The nanobody covered a mostly helical surface of the bacterial nitrogen regulatory protein P-II, where acidic side chains lay among alanines, polar residues and an exposed tyrosine. All structures and binding outcomes described here were computed, and none was measured in an experiment.

Target sequence: MFLIQAIIRPEKMAEVTDALAEADIQALTKVPVIGRGRQSGLKVGDICYKELPKEMIMTVVEDYMKDDAVQTIIKTARVGEGNRGDGRVFVIPVAESYNIRTGEQDDE

Starting nanobody: QVQLVESGGGSVQAGGSLRLSCAASGSTSSTKTYGWFRQAPGKEREGVAALFAVILYPYYADSVKGRFTVSLDNAKNTVYLQMNSLKPEDTALYYCAAAAGAVRNKFSASDYDYWGQGTQVTVSA

The predicted pose of the binder on its target:
């Protein structure tokens, strides 16, 4: 199984989570974060903000769902055909996963 | 229940093009994945293309990448397979398939729930 960690534009969150739900990926965690890109920033009047609000999505998927999950996030999180600041998706192998309530290991 | 009917097969010389159609009817709104498969005489059925319908994302077998394109017309509930630069080894009976959920292997026939009857593609040297 894989942990999918995606850092995306906050205004894209609803579209991403709706598409993930349509793909049968309903369980996820959202984490508000602040991101700094290498050269991007938001200009408001004469001020350039180098650190911007972002959202992190965390979801665990089975191996066979990984490609569909990654492509769903990429397709729905991007602006147009892709823009600076659209975000990044990390795919992290999960060695073990446990249910806190029961103490049981996931066997999927 | 989903019904699938393929069309557009035929004979073409090597280097030519064909466009296959797969008309889907029935409970098509729940379909998550479409697949295109082919079976040559004496060989096992193999997957050549798939479409994840949630976001219209295509997957291709290495043997057809860059030559084949899969797409969906939602208004007509029709999946297409555009086959360009056809080779004699592309000669096969082509099948359309559909699955209600996520598919473990996009190119494994056992992962698909519904099947068409097939349309013949013949590519002569």
């Amino acid at each position: 199984m894989f942990l999918i960690q995606a850092i995306i534009r906050p205004e894209k969150m609803a579209e991403v989570t709706d598409a993930l739900a349509e793909a049968d990926i309903q369980a996820l965690t959202k984490v508000p974060v602040i991101g700094r890109g290498r050269q991007s920033g938001l200009k408001v009047g004469d001020i350039c903000y180098k650190e911007l609000p972002k959202e992190m999505i965390m979801t665990v998927v089975e191996d066979y769902m990984k490609d569909d999950a990654v492509q769903t996030i990429i397709k729905t999180a991007r602006v147009g055909e892709g823009n600076r600041g659209d975000g990044r998706v990390f795919v992290i192998p999960v060695a073990e996963s446990y249910n806190i309530r029961t103490g049981e290991q996931d066997d999927e | 229940q989903v019904q699938l009917v393929e069309s557009g097969g035929g004979s073409v010389q090597a280097g030519g093009s064909l466009r296959l159609s797969c008309a889907a009817s029935g409970s098509t709104s729940s379909t998550k994945t479409y697949g295109w498969f082919r079976q040559a005489p004496g060989k096992e059925r193999e997957g050549v293309a798939a479409l994840f319908a949630v976001i219209l994302y295509p997957y291709y077998a290495d043997s057809v990448k860059g030559r084949f394109t899969v797409s969906l017309d939602n208004a007509k509930n029709t999946v297409y397979l555009q086959m360009n630069s056809l080779k004699p080894e592309d000669t096969a009976l082509y099948y359309c398939a559909a699955a209600a959920g996520a598919v473990r292997n996009k190119f494994s026939a056992s992962d698909y729930d519904y099947w068409g009857q097939g349309t013949q593609v013949t590519v002569s040297a």

Residues were numbered sequentially along each chain, without an antibody numbering scheme. The binder's second complementarity-determining region (CDR2) supplied most of the starting interface. Its Phe52 rested against target Ala23 and Asp68, Val54 against target Glu22 and Ala23, and Ile55 along target Gln71, Thr72 and Lys75, while Tyr57 and Tyr59 hydrogen-bonded to target Gln71 and Asp68, respectively. In CDR1, Lys32 paired with target Glu22. In CDR3, Ala102 and Arg104 lay against target Tyr64, and Lys106 formed a salt bridge with target Asp68. Each variant was made from the incumbent, the best design up to that point.

## Threonine at 57

Changing tyrosine 57 to threonine reduced predicted binding. Threonine still touched target Gln71 but lost the hydrogen bond to it, and a new contact between binder Ala102 and target Met65 did not compensate. The short side chain probably covered the glutamine less well than a ring did.

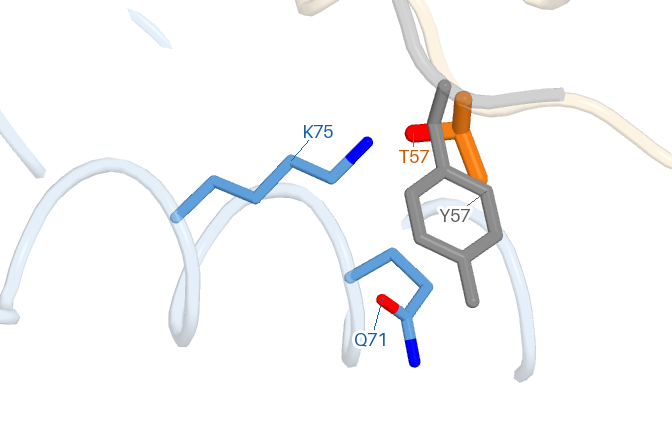
Tyrosine 57 (gray, old) to threonine (orange, new), with target Gln71 and Lys75 (blue). Each close-up shows one of several predicted models, with close polar atoms joined by dashes; only those that persist from model to model count as bonds in the text.

## Methionine at 55

The edit of isoleucine 55 to methionine was predicted to make binding far weaker. Isoleucine had fitted along target Gln71, Thr72 and Lys75, with a backbone hydrogen bond to the lysine. The variant could not be placed reliably on the target, so its contacts offered no explanation.

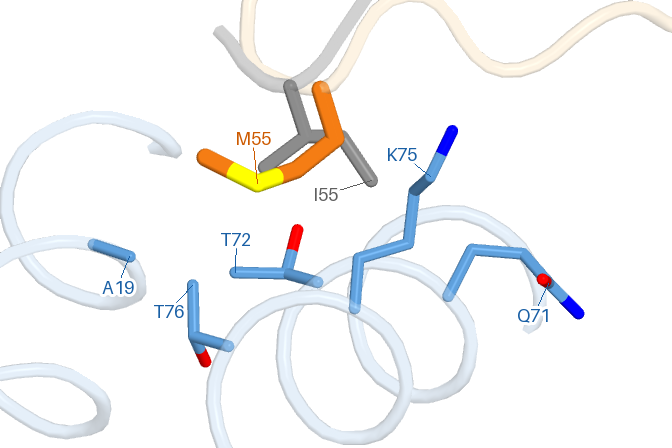
Isoleucine 55 to methionine, near target Gln71, Thr72 and Lys75.

## Tryptophan at 104

With arginine 104 changed to tryptophan, the nanobody was expected to be a weaker binder. Both side chains lay against target Tyr64, so the indole gained no new partner. Losing a flexible, positive residue beside an acidic surface may have accounted for the cost.

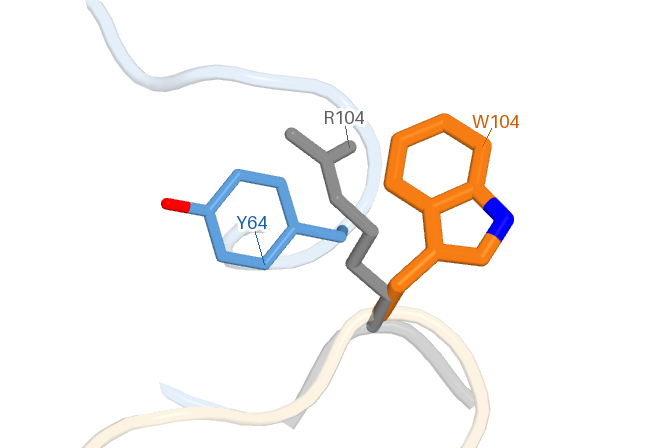
Arginine 104 to tryptophan, beside target Tyr64.

## Arginine at 55

Changing isoleucine 55 to arginine left predicted binding about unchanged, and the starting design remained the incumbent. Arginine kept the contacts with target Lys75 but traded Gln71 and Thr72 for Ala19 and a salt bridge with Glu22. Binder Leu56 gained a backbone hydrogen bond to target Lys75, and binder Ala102 reached target Met65. These gains seemed only to offset the lost packing.

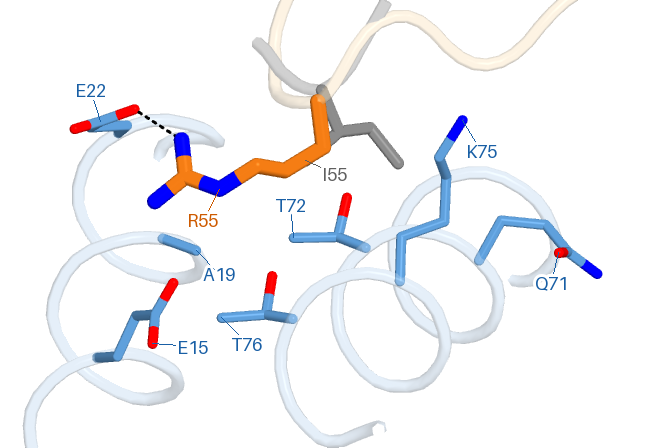
Isoleucine 55 to arginine, among target Ala19, Glu22, Gln71, Thr72 and Lys75.

## Phenylalanine at 59

Predicted binding was greatly reduced by the edit of tyrosine 59 to phenylalanine. Tyrosine had leaned on target Asp67 and hydrogen-bonded to Asp68, whereas the variant yielded no dependable model of the complex. Since only the hydroxyl was removed, its bond to the aspartate was probably an important anchor.

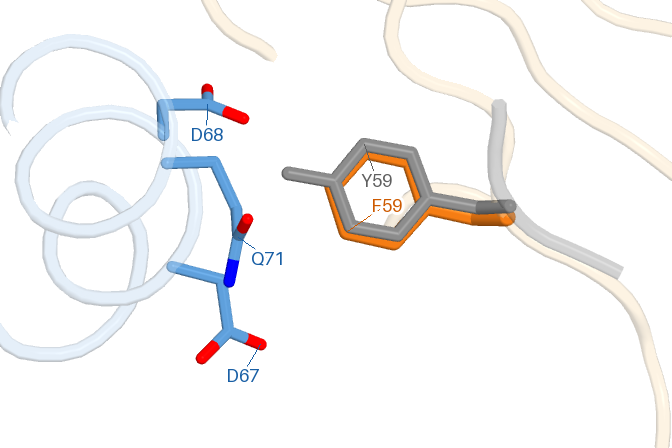
Tyrosine 59 to phenylalanine, with target Asp67, Asp68 and Gln71.

## Valine at 31

The variant changing threonine 31 to valine was predicted to bind more tightly and became the incumbent. Neither residue made lasting contact with the target, so direct contacts did not explain the gain. Replacing a hydroxyl with a methyl group might have influenced the conformation of CDR1.

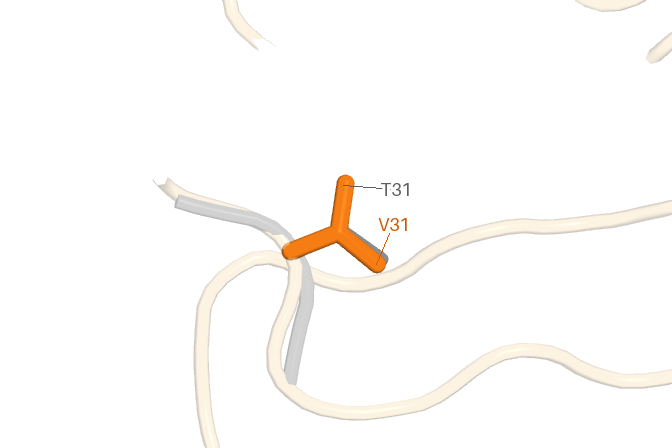
Threonine 31 to valine, with no target residue close enough to draw.

## Phenylalanine at 57

Changing tyrosine 57 to phenylalanine made little difference to predicted binding and was not kept. In this incumbent the tyrosine rested on target Gln71 without a hydrogen bond, and phenylalanine did likewise. Together with the threonine variant, this suggested that the ring mattered more than the hydroxyl.

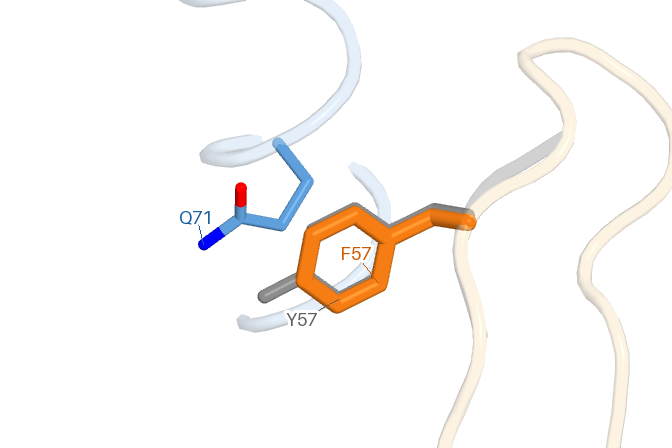
Tyrosine 57 to phenylalanine, beside target Gln71.

## Tryptophan at 52, glycine at 56

The paired edits of phenylalanine 52 to tryptophan and leucine 56 to glycine improved predicted binding, and both were carried forward. Tryptophan preserved the packing against target Ala23 and Asp68 and added a hydrogen bond to Thr72, for which its indole NH is a suitable donor. Glycine gave up only a marginal contact with target Lys75. Elsewhere, binder Ala102 reached target Met65, while binder Ile55 lost its backbone bond to target Lys75. The new hydrogen bond was a plausible source of the gain, but neither edit was tested alone.

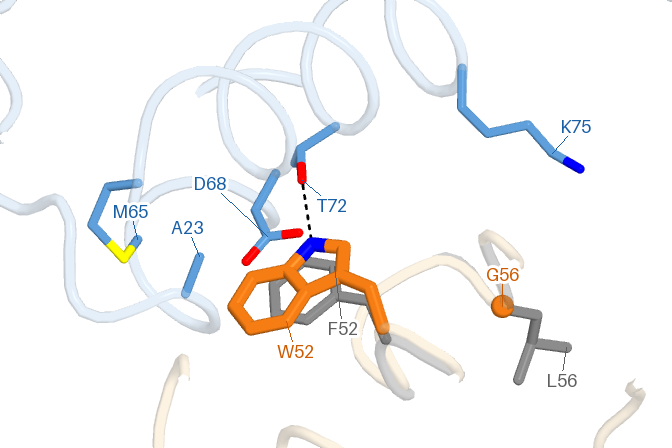
Phenylalanine 52 to tryptophan and leucine 56 to glycine, with target Ala23, Asp68, Thr72 and Lys75.

## Tyrosine at 33, proline at 103

A variant combining threonine 33 to tyrosine with valine 103 to proline was inferior by the score. Unlike the threonine, Tyr33 in CDR1 reached target Asp68 and hydrogen-bonded to it, but binder Lys106 lost its salt bridge to the same residue. Proline, like valine, only grazed target Tyr64. The tyrosine may have displaced a better partner, or the proline may have constrained CDR3.

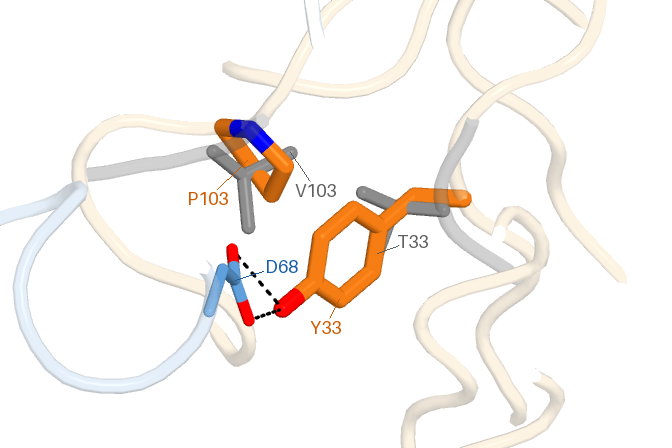
Threonine 33 to tyrosine and valine 103 to proline, with target Asp68.

## Leucine at 52, phenylalanine at 57

Predicted binding was weaker after changing tryptophan 52 to leucine and tyrosine 57 to phenylalanine. Leucine still met target Asp68 but lost Ala23 and the bond to Thr72, while phenylalanine stayed on target Gln71. Binder Val54 shifted from target Ala23 to Ala19, binder Ala102 left target Met65, and binder Lys32 gained a salt bridge with target Asp24. Because phenylalanine had been neutral earlier, leucine was the likelier cause.

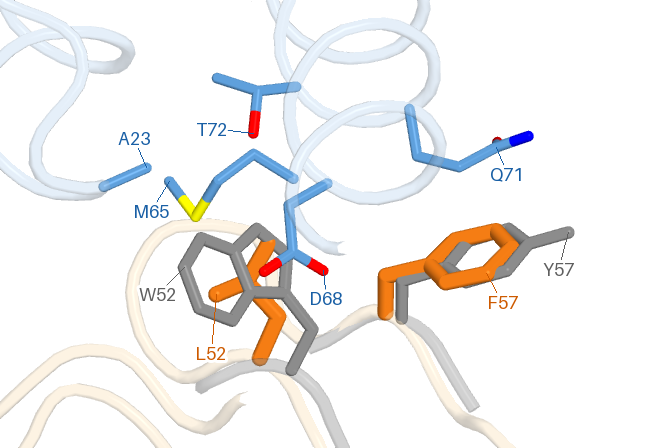
Tryptophan 52 to leucine and tyrosine 57 to phenylalanine, with target Ala23, Asp68, Gln71 and Thr72.

## Glutamate at 57, phenylalanine at 59

Changing tyrosine 57 to glutamate and tyrosine 59 to phenylalanine gave a variant expected to be a much weaker binder. Glutamate left target Gln71 for a salt bridge with Lys75. Phenylalanine lost the packing against target Asp67 and the hydrogen bonding to Asp68, which in the incumbent involved both side chain and backbone. A salt bridge that binder Arg104 had by then formed with target Glu62 also disappeared. The result was consistent with a need for the Tyr59 hydroxyl, although glutamate may have contributed.

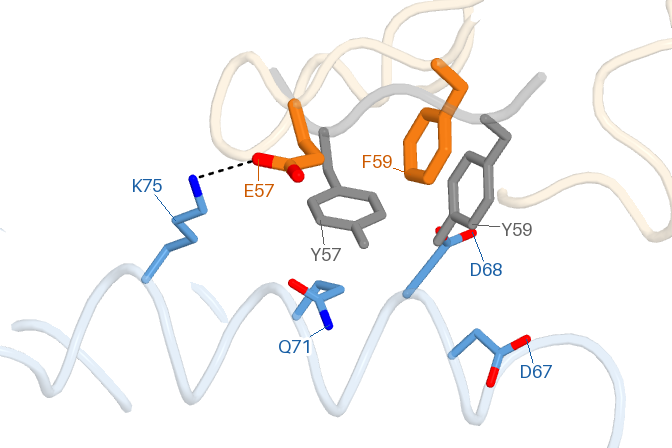
Tyrosine 57 to glutamate and tyrosine 59 to phenylalanine, with target Asp67, Asp68, Gln71 and Lys75.

## Histidine at 57, lysine at 59

The edits of tyrosine 57 to histidine and tyrosine 59 to lysine sharply reduced predicted binding. Histidine maintained contact with target Gln71, but lysine merely brushed target Asp67 and made no bond to Asp68. A complementary charge apparently could not replace a hydroxyl positioned by a rigid ring, though the edits were not separated.

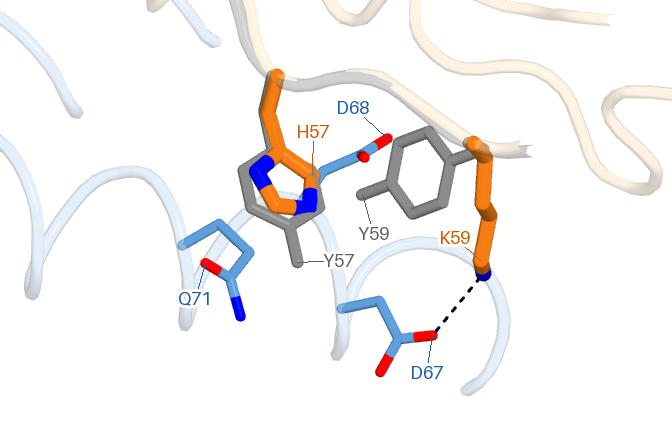
Tyrosine 57 to histidine and tyrosine 59 to lysine, with target Asp67, Asp68 and Gln71.

## Leucine at 52

With tryptophan 52 to leucine as its only edit, the nanobody was predicted to bind more weakly. Leucine again lost target Ala23 and Thr72, and binder Val54 again moved from target Ala23 to Ala19. Binder Ala102 withdrew from target Tyr64 and Met65, while binder Lys32 engaged target Asp24. The indole therefore seemed to help seat the neighbouring loops as well as making its own contacts.

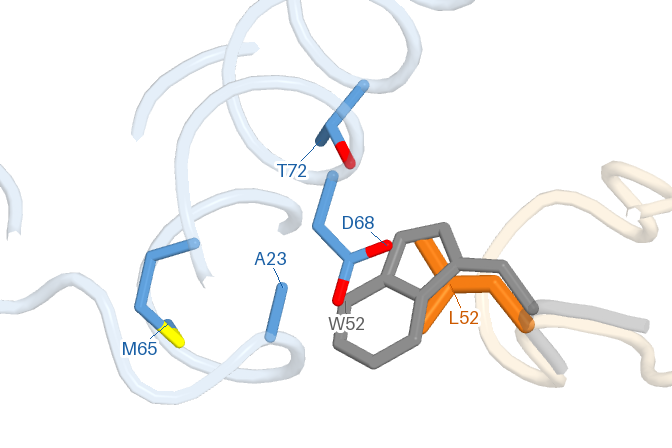
Tryptophan 52 to leucine, with target Ala23, Met65, Asp68 and Thr72.

## Glutamine at 52, glutamate at 59

Changing tryptophan 52 to glutamine and tyrosine 59 to glutamate produced a variant far inferior by the score. Its position on the target was too uncertain to assign contacts. Removing the rings around target Asp68 and bringing a negative charge toward Asp67 and Asp68 were both plausible causes.

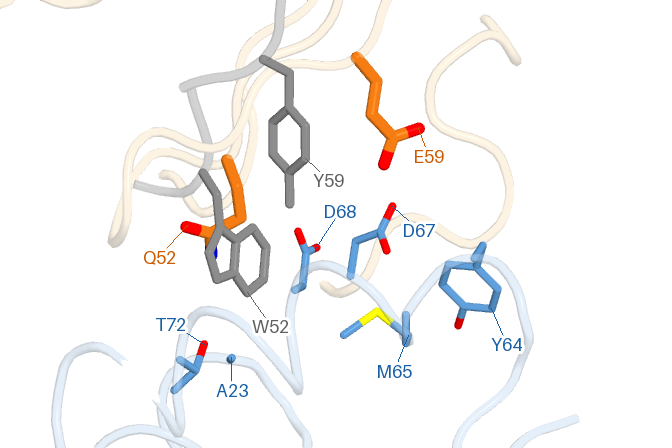
Tryptophan 52 to glutamine and tyrosine 59 to glutamate, near target Ala23, Asp67, Asp68 and Thr72.

## Proline at 109

Predicted binding was essentially unchanged by alanine 109 to proline, and the incumbent was retained. Neither residue engaged the target consistently, and this part of CDR3 appeared to tolerate a more rigid backbone without benefiting from it.

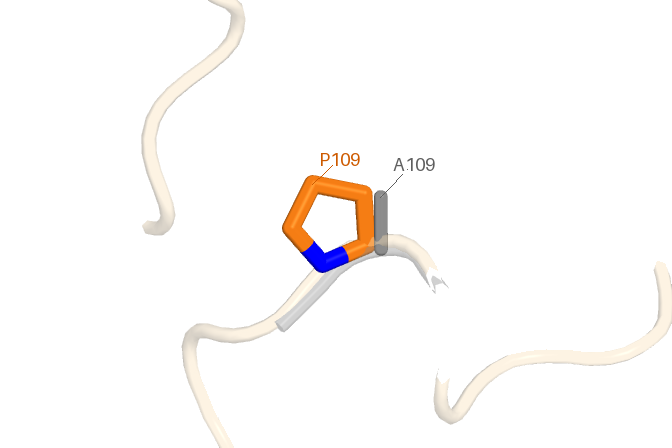
Alanine 109 to proline, with no target residue near enough to show.

## Leucine at 102, phenylalanine at 103

The variant with alanine 102 to leucine and valine 103 to phenylalanine was predicted to bind far more weakly. Alanine had nestled against target Tyr64 and Met65, with valine at the fringe of Tyr64. No trustworthy arrangement emerged for the variant. The larger side chains may have crowded this close approach, but neither could be singled out.

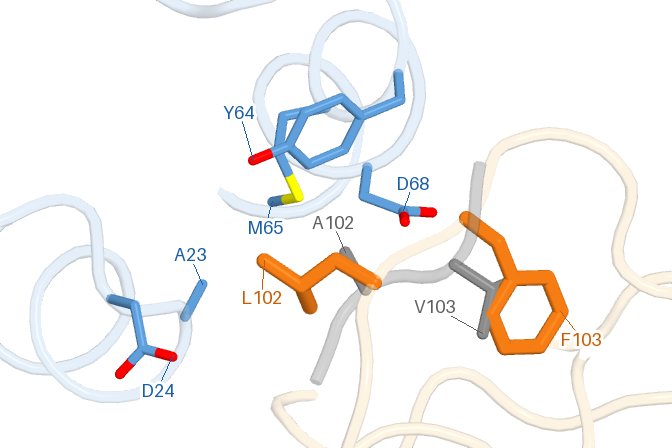
Alanine 102 to leucine and valine 103 to phenylalanine, near target Tyr64 and Met65.

## Isoleucine at 52, leucine at 55

Predicted binding was much weaker with tryptophan 52 changed to isoleucine and isoleucine 55 to leucine. The original residues had both met target Thr72, as part of a stretch from Asp68 to Lys75, and the variant could not be modelled there with confidence. As both replacements were hydrophobic, shape and hydrogen bonding probably mattered beyond hydrophobicity alone.

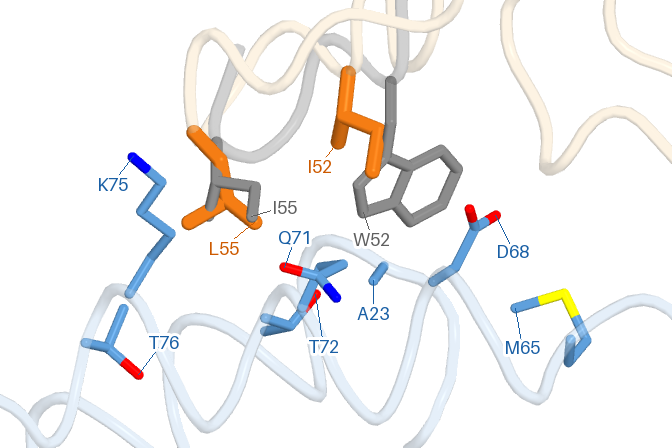
Tryptophan 52 to isoleucine and isoleucine 55 to leucine, near target Asp68, Gln71, Thr72 and Lys75.

## Isoleucine at 103, lysine at 104

Changing valine 103 to isoleucine and arginine 104 to lysine reduced predicted binding. Isoleucine remained peripheral to target Tyr64. Lysine still lay against that ring but lost the salt bridge with target Glu62, perhaps because it lacked arginine's reach. An effect of the isoleucine could not be excluded.

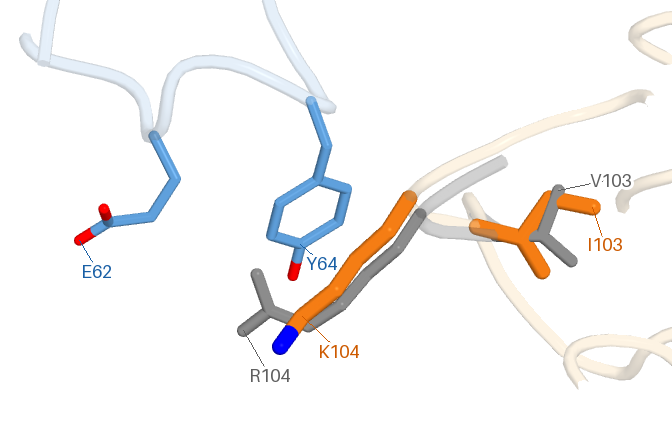
Valine 103 to isoleucine and arginine 104 to lysine, with target Glu62 and Tyr64.

## Phenylalanine at 57, revisited

The edit of tyrosine 57 to phenylalanine, now alongside binder Trp52 and Gly56, again left predicted binding about the same and was not adopted. Either ring lay against target Gln71, supporting the inference that this hydroxyl was dispensable.

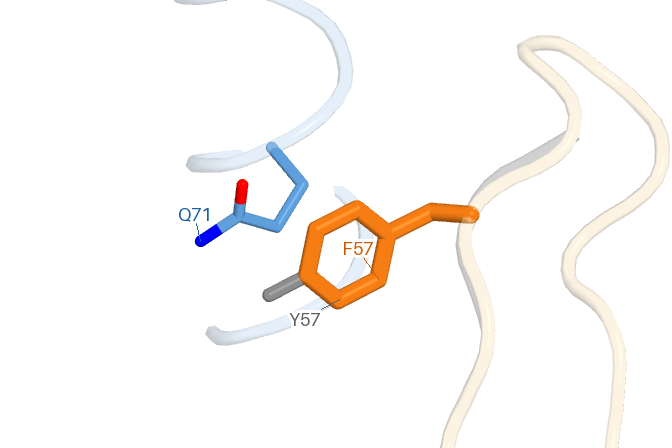
Tyrosine 57 to phenylalanine, next to target Gln71.

The best design overall had this sequence: QVQLVESGGGSVQAGGSLRLSCAASGSTSSVKTYGWFRQAPGKEREGVAALWAVIGYPYYADSVKGRFTVSLDNAKNTVYLQMNSLKPEDTALYYCAAAAGAVRNKFSASDYDYWGQGTQVTVSA

It carried threonine 31 to valine, phenylalanine 52 to tryptophan and leucine 56 to glycine. It was predicted to bind much more tightly than the starting nanobody, although confidence in its modelled interface was only moderate.

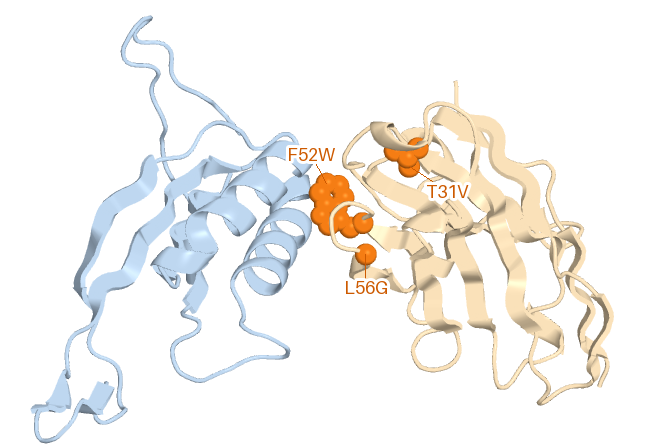
The final complex, with the target pale blue, the binder pale orange and the side chains that differ from the start as orange spheres.

The predictions favored a binder whose CDR2 gripped the helical stretch from target Asp67 to Lys75. They preferred tryptophan at binder position 52, spanning target Ala23 and Asp68 and bonding to Thr72, and tyrosine at binder position 59, bonding to target Asp68. Either tyrosine or phenylalanine served at binder position 57, while position 55 accepted isoleucine or arginine but not methionine. In CDR3, they favored a small Ala102 against target Tyr64 and Met65, with Arg104 and Lys106 paired to target Glu62 and Asp68, although this evidence came mostly from combined edits and Lys106 was never varied. Binder Val31 helped without direct contact. On these predictions, the changes to avoid were removing the hydroxyl at 59, putting a non-aromatic residue at 52, shortening 57 to threonine, enlarging 102 and 103 together, and replacing the arginine at 104.